# Side-chain substitutions in a nanobody against ZapA

Target, cell division protein ZapA from an unclassified Prevotella: MRKLFKNKEKKHLKIHIYEWDIDVYVPENEEQRYIKAAENVSQKIEAYMDIYVRQQYVPQKSYMEILLMTLLDIAVTSTEKERVLGFNKFWRRINNIIKNK

Starting nanobody (VHH): QVQLVESGGGLVQAGGSLRLSCAASGRTSSIKVMGWFRQAQGKEREFVATIKWRSGSTYYTNSVKGRFTISRDDATNTVYLQMNSLKPEDTAIYYCAATERYIPVFSKDPSKYDYWGQGTQVTVSS

Modelled complex:
């Protein structure tokens, strides 16, 4: 007898984002996706830190501003992805209409 | 998993110079930040300097700016602290520290560092 796969079961995961640890609950089999996303966020924060925070200079950006810039960067990327996905969904709809006729 | 060994400490007259070394060994490929801390007798361990391994960005506590320089050698996984114009108040045990975590270069918090050396004594006589 074969057991049904439960895609929606959530597992506890401790995620490291920049200097912080957070506890999240993620879908089973998605742990590595979340770990990779956290590393990507950490790398973006680090890149902005390297540009804007320097020893012995007046800081150009506060720590909070750098975190907000990282969030904005991610949001802009997601908006572009949604725009592309919307175009692909439109094209699928057109194809389905043609196919049914 | 990472071991840190400091060297280069000693006795020096005020106005003199010393160069501390910290050799990292073991699983060093994930180290992101290394730094120096110091502890004078009867005081809490205090931040001295950091260097980010990838970018080379540095940060110094105010009392050592212009006198101390932190640097690194990628080939040997070694960090240096060049200490010039030494003052009696620089007398302390100097500790090398490293972490595999991201931290901002200006972080002064020793609890963010995972690995520590045993320390090397620097004594500056007047």
């Amino acid at each position: 007898m074969r057991k049904l796969f439960k895609n929606k079961e959530k597992k506890h995961l401790k995620i490291h984002i920049y200097e912080w640890d957070i506890d999240v609950y993620v879908p089973e089999n998605e742990e590595q996706r979340y770990i990779k996303a956290a590393e990507n966020v950490s790398q973006k924060i680090e890149a902005y830190m390297d540009i804007y925070v320097r020893q012995q200079y007046v800081p150009q950006k506060s720590y909070m501003e750098i975190l907000l810039m990282t969030l904005l960067d991610i949001a802009v990327t997601s908006t572009e992805k949604e725009r592309v996905l919307g175009f692909n969904k439109f094209w699928r709809r057109i194809n389905n209409i043609i196919k049914n006729k | 998993q990472v071991q840190l060994v400091e060297s280069g400490g000693g006795l020096v007259q005020a106005g003199g110079s010393l160069r501390l070394s910290c050799a990292a060994s073991g699983r060093t490929s994930s180290i992101k930040v290394m730094g120096w801390f110091r502890q004078a007798q009867g005081k809490e361990r205090e931040f001295v300097a950091t260097i980010k391994w990838r970018s080379g960005s540095t940060y110094y506590t105010n009392s050592v700016k212009g006198r101390f320089t932190i640097s690194r050698d990628d080939a040997t996984n070694t960090v240096y602290l060049q200490m010039n114009s030494l003052k009696p108040e620089d007398t302390a045990i100097y500790y090398c520290a490293a972490t595999e975590r991201y931290i901002p270069v200006f972080s002064k918090d020793p609890s963010k560092y995972d690995y520590w050396g045993q320390g090397t004594q620097v004594t500056v006589s007047s």

The site on ZapA comprises helical residues E39, S42, Q43, E46, M49, D50 and Y63, strand residue D21, and loop residues Y18, E19, V53, R54, Q55 and Q60. Numbering is sequential along each chain, without an antibody scheme.

Every structure and binding verdict here comes from computation, not experiment. All substitutions are in the nanobody, and each mutant is compared with the working design, the best so far.

## 1. Position 52

Q: What does K to Y at position 52, in CDR2, do?

A: Predicted affinity decreases sharply, and no reliable complex emerges. K52 forms a salt bridge with target E46 and hydrogen-bonds to target Y18. Tyrosine is bulky and uncharged, so it probably cannot serve this acidic spot.

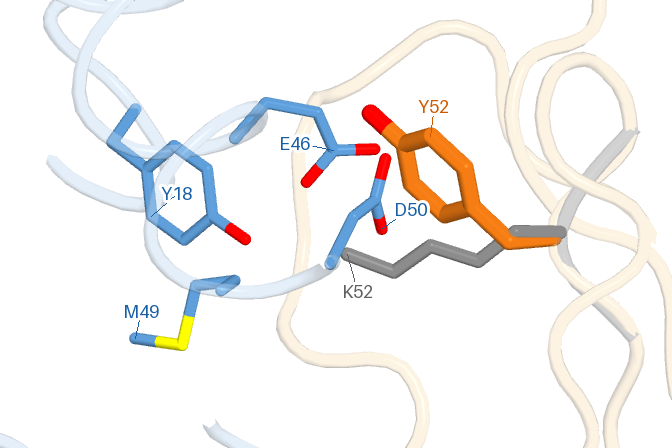
K to Y at position 52, overlaid on the earlier pose near target Y18 and E46, with the old side chain gray, the new orange and target residues blue. Dashes in these pictures mark polar contacts in a single prediction; a bond that most other predictions lack is treated as absent in the text.

## 2. Positions 57 and 59

Q: How does CDR2 respond to S to Y at position 57 with Y to L at position 59?

A: The pair is predicted to impair binding severely. S57 only grazes target D50 and Y59 has no stable partner, so these contacts do not explain why the mutant's placement becomes uncertain.

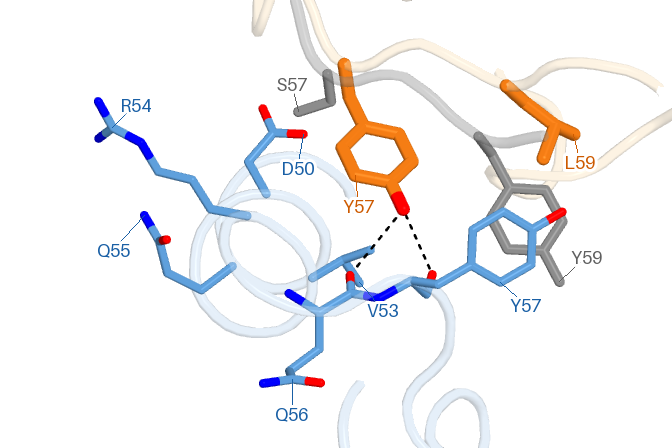
S to Y at position 57 and Y to L at position 59, near target D50, V53, R54 and Q55.

## 3. Positions 55 and 106

Q: What follows S to G at position 55, in CDR2, and F to V at position 106, in CDR3?

A: Predicted affinity falls steeply, with no dependable pose. Glycine lacks the hydroxyl that lets S55 hydrogen-bond to target D50, and valine has less reach than F106, which rests against target V53 and Y63. Either loss could be responsible.

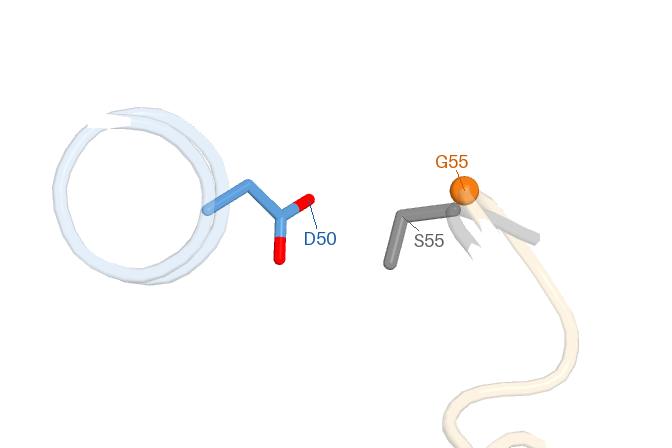
S to G at position 55, overlaid on the earlier pose beside target D50.

## 4. Positions 105 and 114

Q: What about V to I at position 105 and D to A at position 114, both in CDR3?

A: Predicted affinity increases, and this mutant becomes the working design. V105 only brushes target V53, whereas the larger isoleucine packs against it. Nanobody K65 also gains contact with target Q55, and nanobody P104 with target Y18. Position 114 has no lasting contact either way, but removing an acid may suit this acidic site, so the credit cannot be divided.

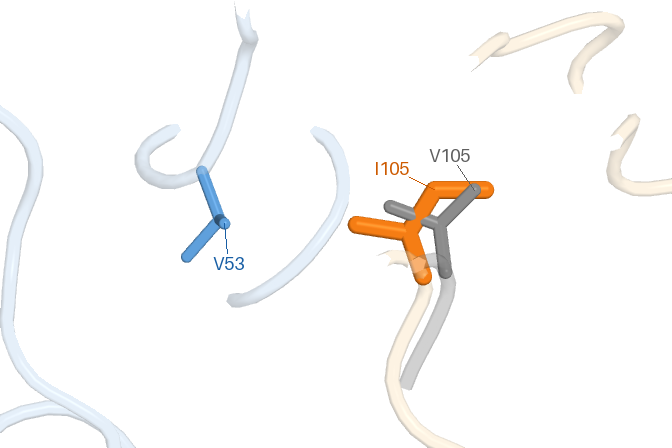
V to I at position 105, beside target V53.

## 5. Positions 54 and 103

Q: What comes of R to K at position 54, in CDR2, with I to S at position 103, in CDR3?

A: A large decrease in predicted affinity follows, and the docking becomes unreliable. Nanobody R54 has no regular partner, while I103 hydrogen-bonds to target Y18 through its backbone. Serine has the same backbone, so the contacts give no clear explanation.

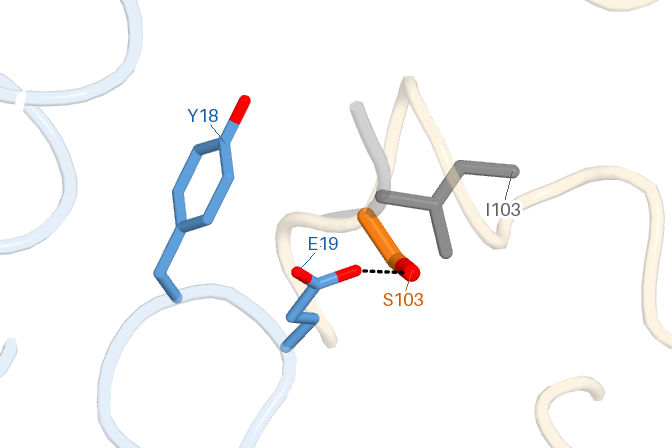
I to S at position 103, near target Y18 and E19.

## 6. Positions 29 and 106

Q: How does S to N at position 29, in CDR1, fare with F to Y at position 106?

A: Together they are predicted to impair binding. Position 29 makes no consistent contact before or after. Y106 keeps target V53 but loses target Y63, perhaps because its hydroxyl fits poorly there. Nanobody framework residues Y60 and K65 also let go of target Q55.

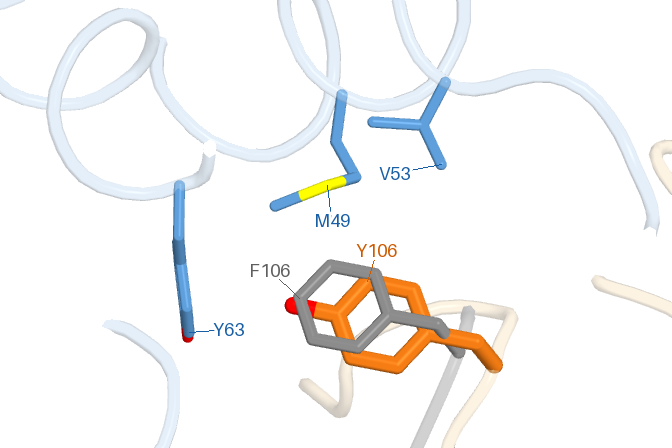
F to Y at position 106, among target M49, V53 and Y63.

## 7. Position 102

Q: What is the effect of Y to H at position 102, in CDR3?

A: Predicted affinity drops dramatically, leaving no credible complex. Y102 lies against target Y18, E39, S42 and E46 and hydrogen-bonds to E39. Histidine is aromatic too, but probably too short to fill the space and reach E39.

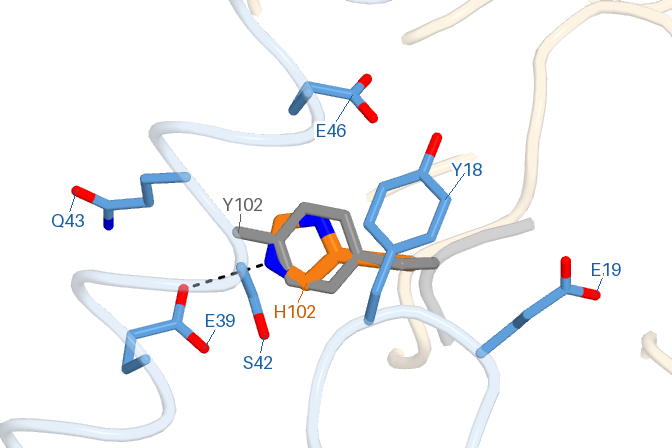
Y to H at position 102, near target Y18, E39, S42 and E46.

## 8. Positions 54 and 102

Q: What happens with R to D at position 54 and Y to Q at position 102?

A: Binding is predicted to be greatly impaired, and the pose is uncertain. Glutamine can hydrogen-bond but lacks the ring Y102 presents to target Y18. Nanobody R54 has no stable contact to lose, though reversing its charge near an acidic surface may add to the cost.

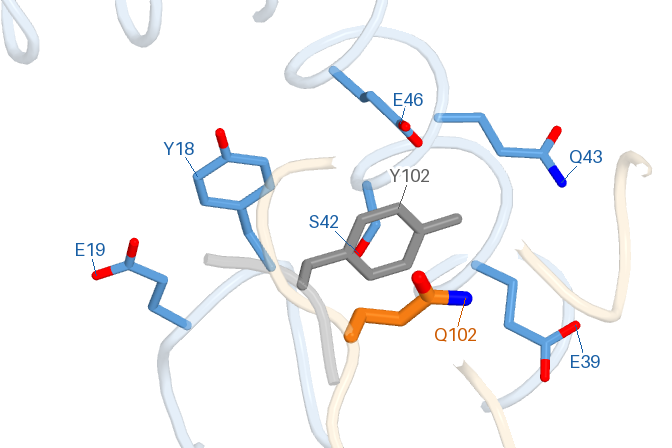
Y to Q at position 102, near target Y18, E39, S42 and E46.

## 9. Positions 55 and 102

Q: How does S to D at position 55 perform alongside Y to S at position 102?

A: Predicted affinity decreases heavily, and no convincing arrangement is found. Aspartate puts a negative charge where S55 bonds to target D50, inviting repulsion. Serine at 102 retains a hydroxyl, but without the ring that carries it toward target E39. Both could contribute.

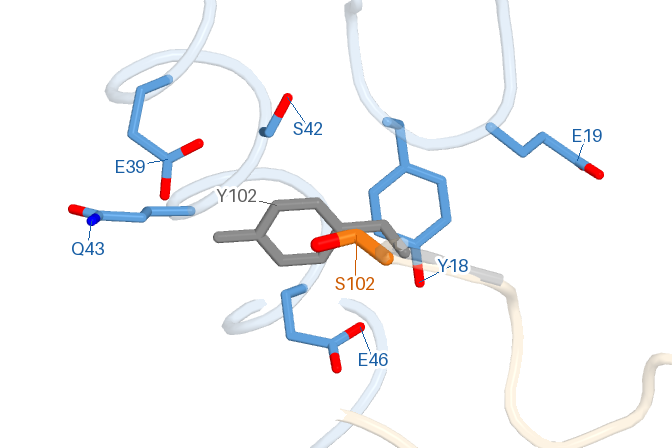
Y to S at position 102, overlaid on the earlier pose near target Y18, E39, S42 and E46.

## 10. Positions 52 and 105

Q: What results from K to R at position 52 and I to L at position 105?

A: This combination is predicted to impair binding badly, with no trustworthy pose. Arginine preserves the charge K52 offers target E46, and leucine the hydrophobicity I105 offers target V53. Shape may therefore matter at one position or both.

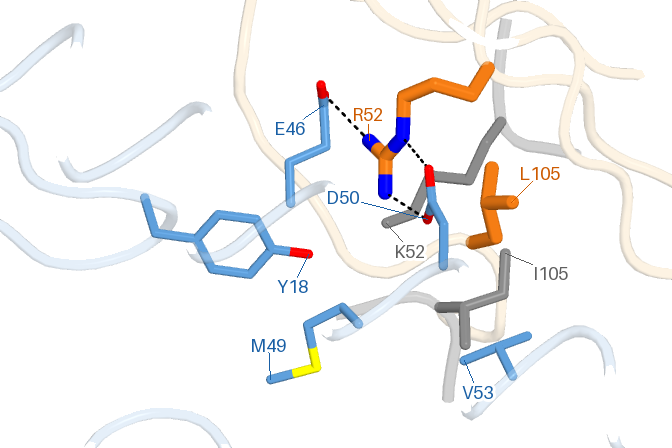
K to R at position 52 and I to L at position 105, near target E46 and V53.

## 11. Position 57

Q: What does S to N at position 57 do?

A: It is predicted to improve binding and joins the working design. Where serine only skims target D50, the longer asparagine hydrogen-bonds to that residue's backbone. This apparently outweighs losing the nanobody's S55 hydrogen bond to D50 and its I105 packing against target V53.

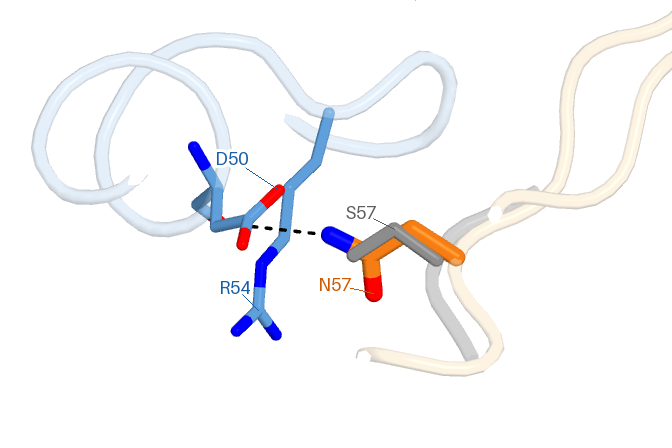
S to N at position 57, near target D50 and R54.

## 12. Positions 52 and 55

Q: What follows K to D at position 52 with S to F at position 55?

A: Predicted affinity plunges, and the nanobody cannot be placed with confidence. Aspartate replaces the salt-bridge partner of target E46 with a like charge. Phenylalanine may also crowd target D50, against which the small S55 sits.

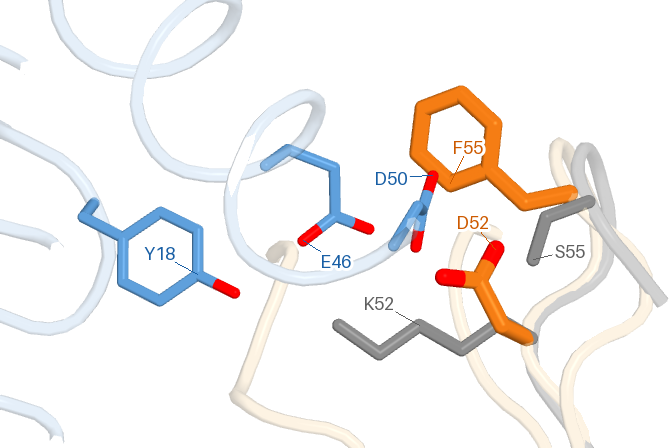
K to D at position 52 and S to F at position 55, overlaid on the earlier pose near target Y18, E46 and D50.

## 13. Positions 102 and 104

Q: How does CDR3 take Y to L at position 102 and P to I at position 104?

A: The mutant has far lower predicted affinity and no settled pose. Leucine cannot supply the hydrogen bond from Y102 to target E39. P104 nestles against target Y18, E19 and Y63, and isoleucine may alter that fit. Their separate effects are unresolved.

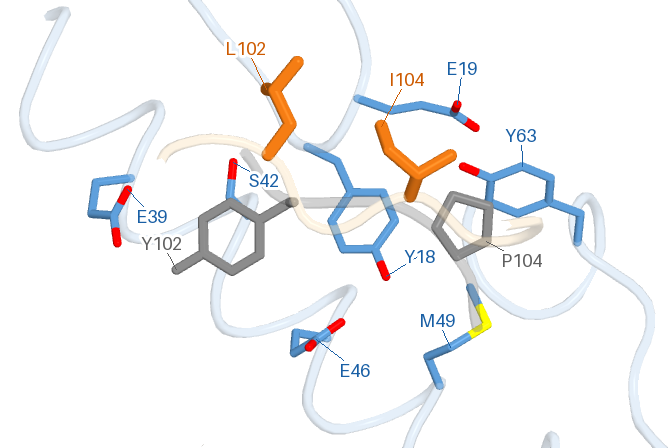
Y to L at position 102 and P to I at position 104, overlaid on the earlier pose near target Y18, E19, E39 and Y63.

## 14. Position 106

Q: What does F to Y at position 106 do alone?

A: It is predicted to impair binding greatly. As in mutant 6, the ring keeps target V53 and loses target Y63. The added hydroxyl is the only difference here, suggesting that this patch prefers a nonpolar ring.

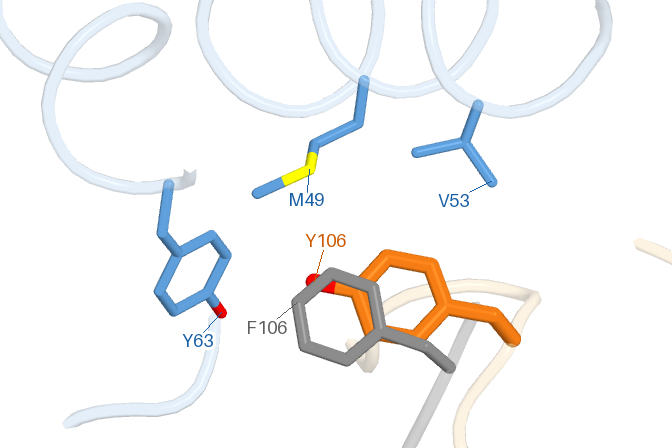
F to Y at position 106, among target M49, V53 and Y63.

## 15. Positions 52 and 59

Q: What about K to G at position 52 with Y to F at position 59?

A: Predicted affinity decreases markedly, and the complex is poorly defined. Glycine cannot form the salt bridge to target E46, a plausible cause. Y59, now resting against target Q55, also gives up its hydroxyl, at unknown cost.

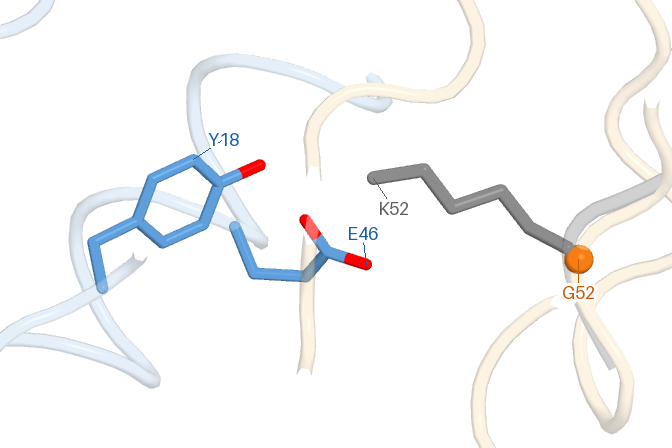
K to G at position 52, overlaid on the earlier pose near target Y18 and E46.

## 16. Positions 33 and 59

Q: What comes of V to T at position 33, in CDR1, and Y to W at position 59?

A: Predicted affinity increases, and both substitutions enter the working design. Y59 packs only against target Q55, while tryptophan's broader ring system covers target V53, R54, Q55 and Q60. Position 33 has no persistent contact either way. The wider packing is the likelier cause, though neither substitution is tested alone.

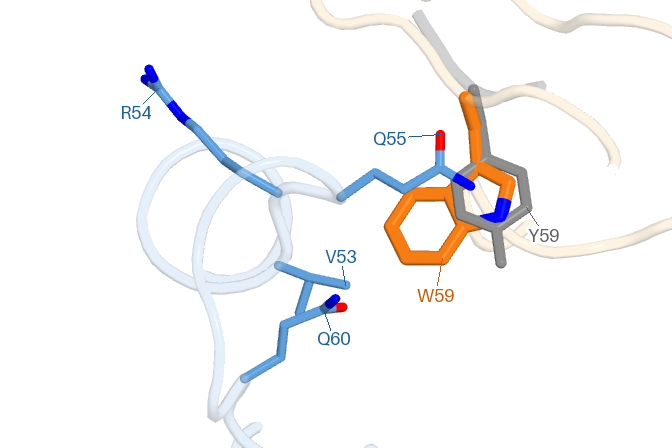
Y to W at position 59, near target V53, R54, Q55 and Q60.

## 17. Position 102

Q: How does Y to D at position 102 fare?

A: The substitution is predicted to impair binding severely, and no firm pose results. Aspartate removes the ring and brings negative charge toward target E39 and E46. Since uncharged replacements also fare badly, losing tyrosine's packing and reach is probably the shared problem.

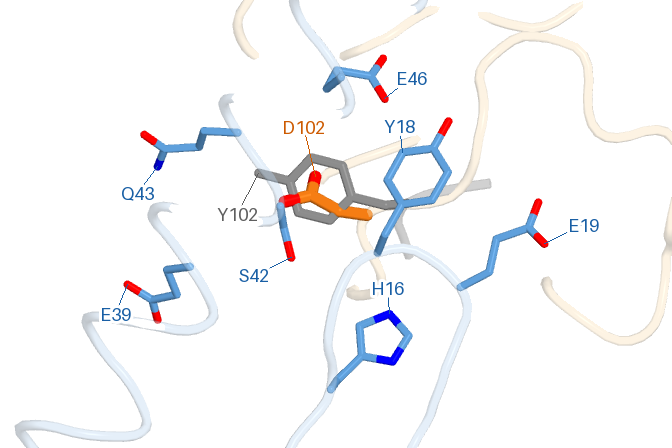
Y to D at position 102, near target Y18, E39, S42 and E46.

## 18. Position 104

Q: What is the effect of P to L at position 104?

A: Predicted affinity falls a long way, and the placement is doubtful. Leucine is hydrophobic like proline, but is bulkier and leaves the backbone freer. The fit against target Y18, E19 and Y63 seems to need proline's compact, rigid ring.

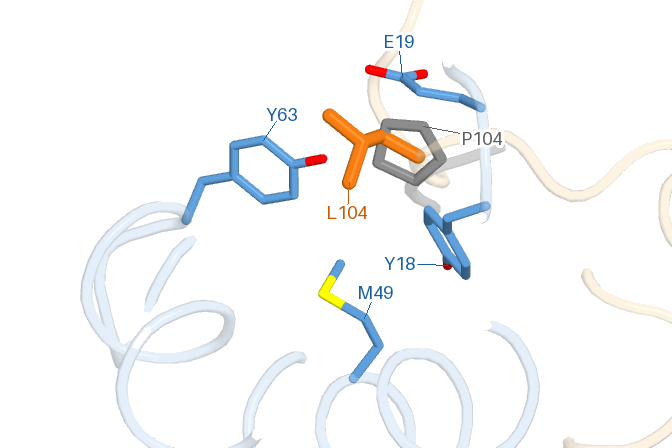
P to L at position 104, near target Y18, E19 and Y63.

## The resulting design

The best design overall is mutant 16: QVQLVESGGGLVQAGGSLRLSCAASGRTSSIKTMGWFRQAQGKEREFVATIKWRSGNTWYTNSVKGRFTISRDDATNTVYLQMNSLKPEDTAIYYCAATERYIPIFSKDPSKYAYWGQGTQVTVSS

It carries V to T at position 33, S to N at position 57, Y to W at position 59, V to I at position 105 and D to A at position 114. Its predicted affinity is far above the starting nanobody's, and its interface is modelled with confidence. Nanobody S55 again hydrogen-bonds to target D50, while I105 is not among the main contacts.

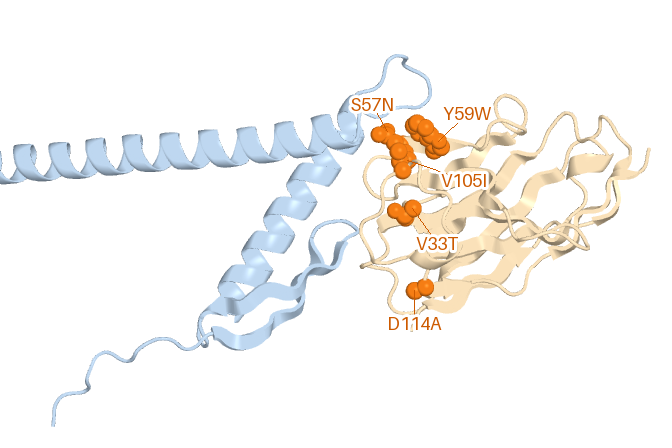
The final complex, with the target pale blue, the nanobody pale orange and side chains that differ from the start as orange spheres.

## What this target wants

In CDR3, the predictions favor Y102 for packing and a hydrogen bond to target E39, rigid P104 against target Y18, E19 and Y63, and nonpolar F106 against target M49, V53 and Y63. In CDR2, they favor K52 opposite target E46, small polar S55 and N57 at target D50, and probably a broad aromatic, W59, across the target loop around Q55.

Support comes from nanobody R101 and K112 at target E19, I103 at target Y18, and Y60 and K65 at target Q55, though none is tested alone.

The predictions argue against replacing K52, Y102 or P104, adding a hydroxyl to F106 and, less directly, setting acidic side chains opposite the target's own. They favor keeping that core and extending contact at its edges.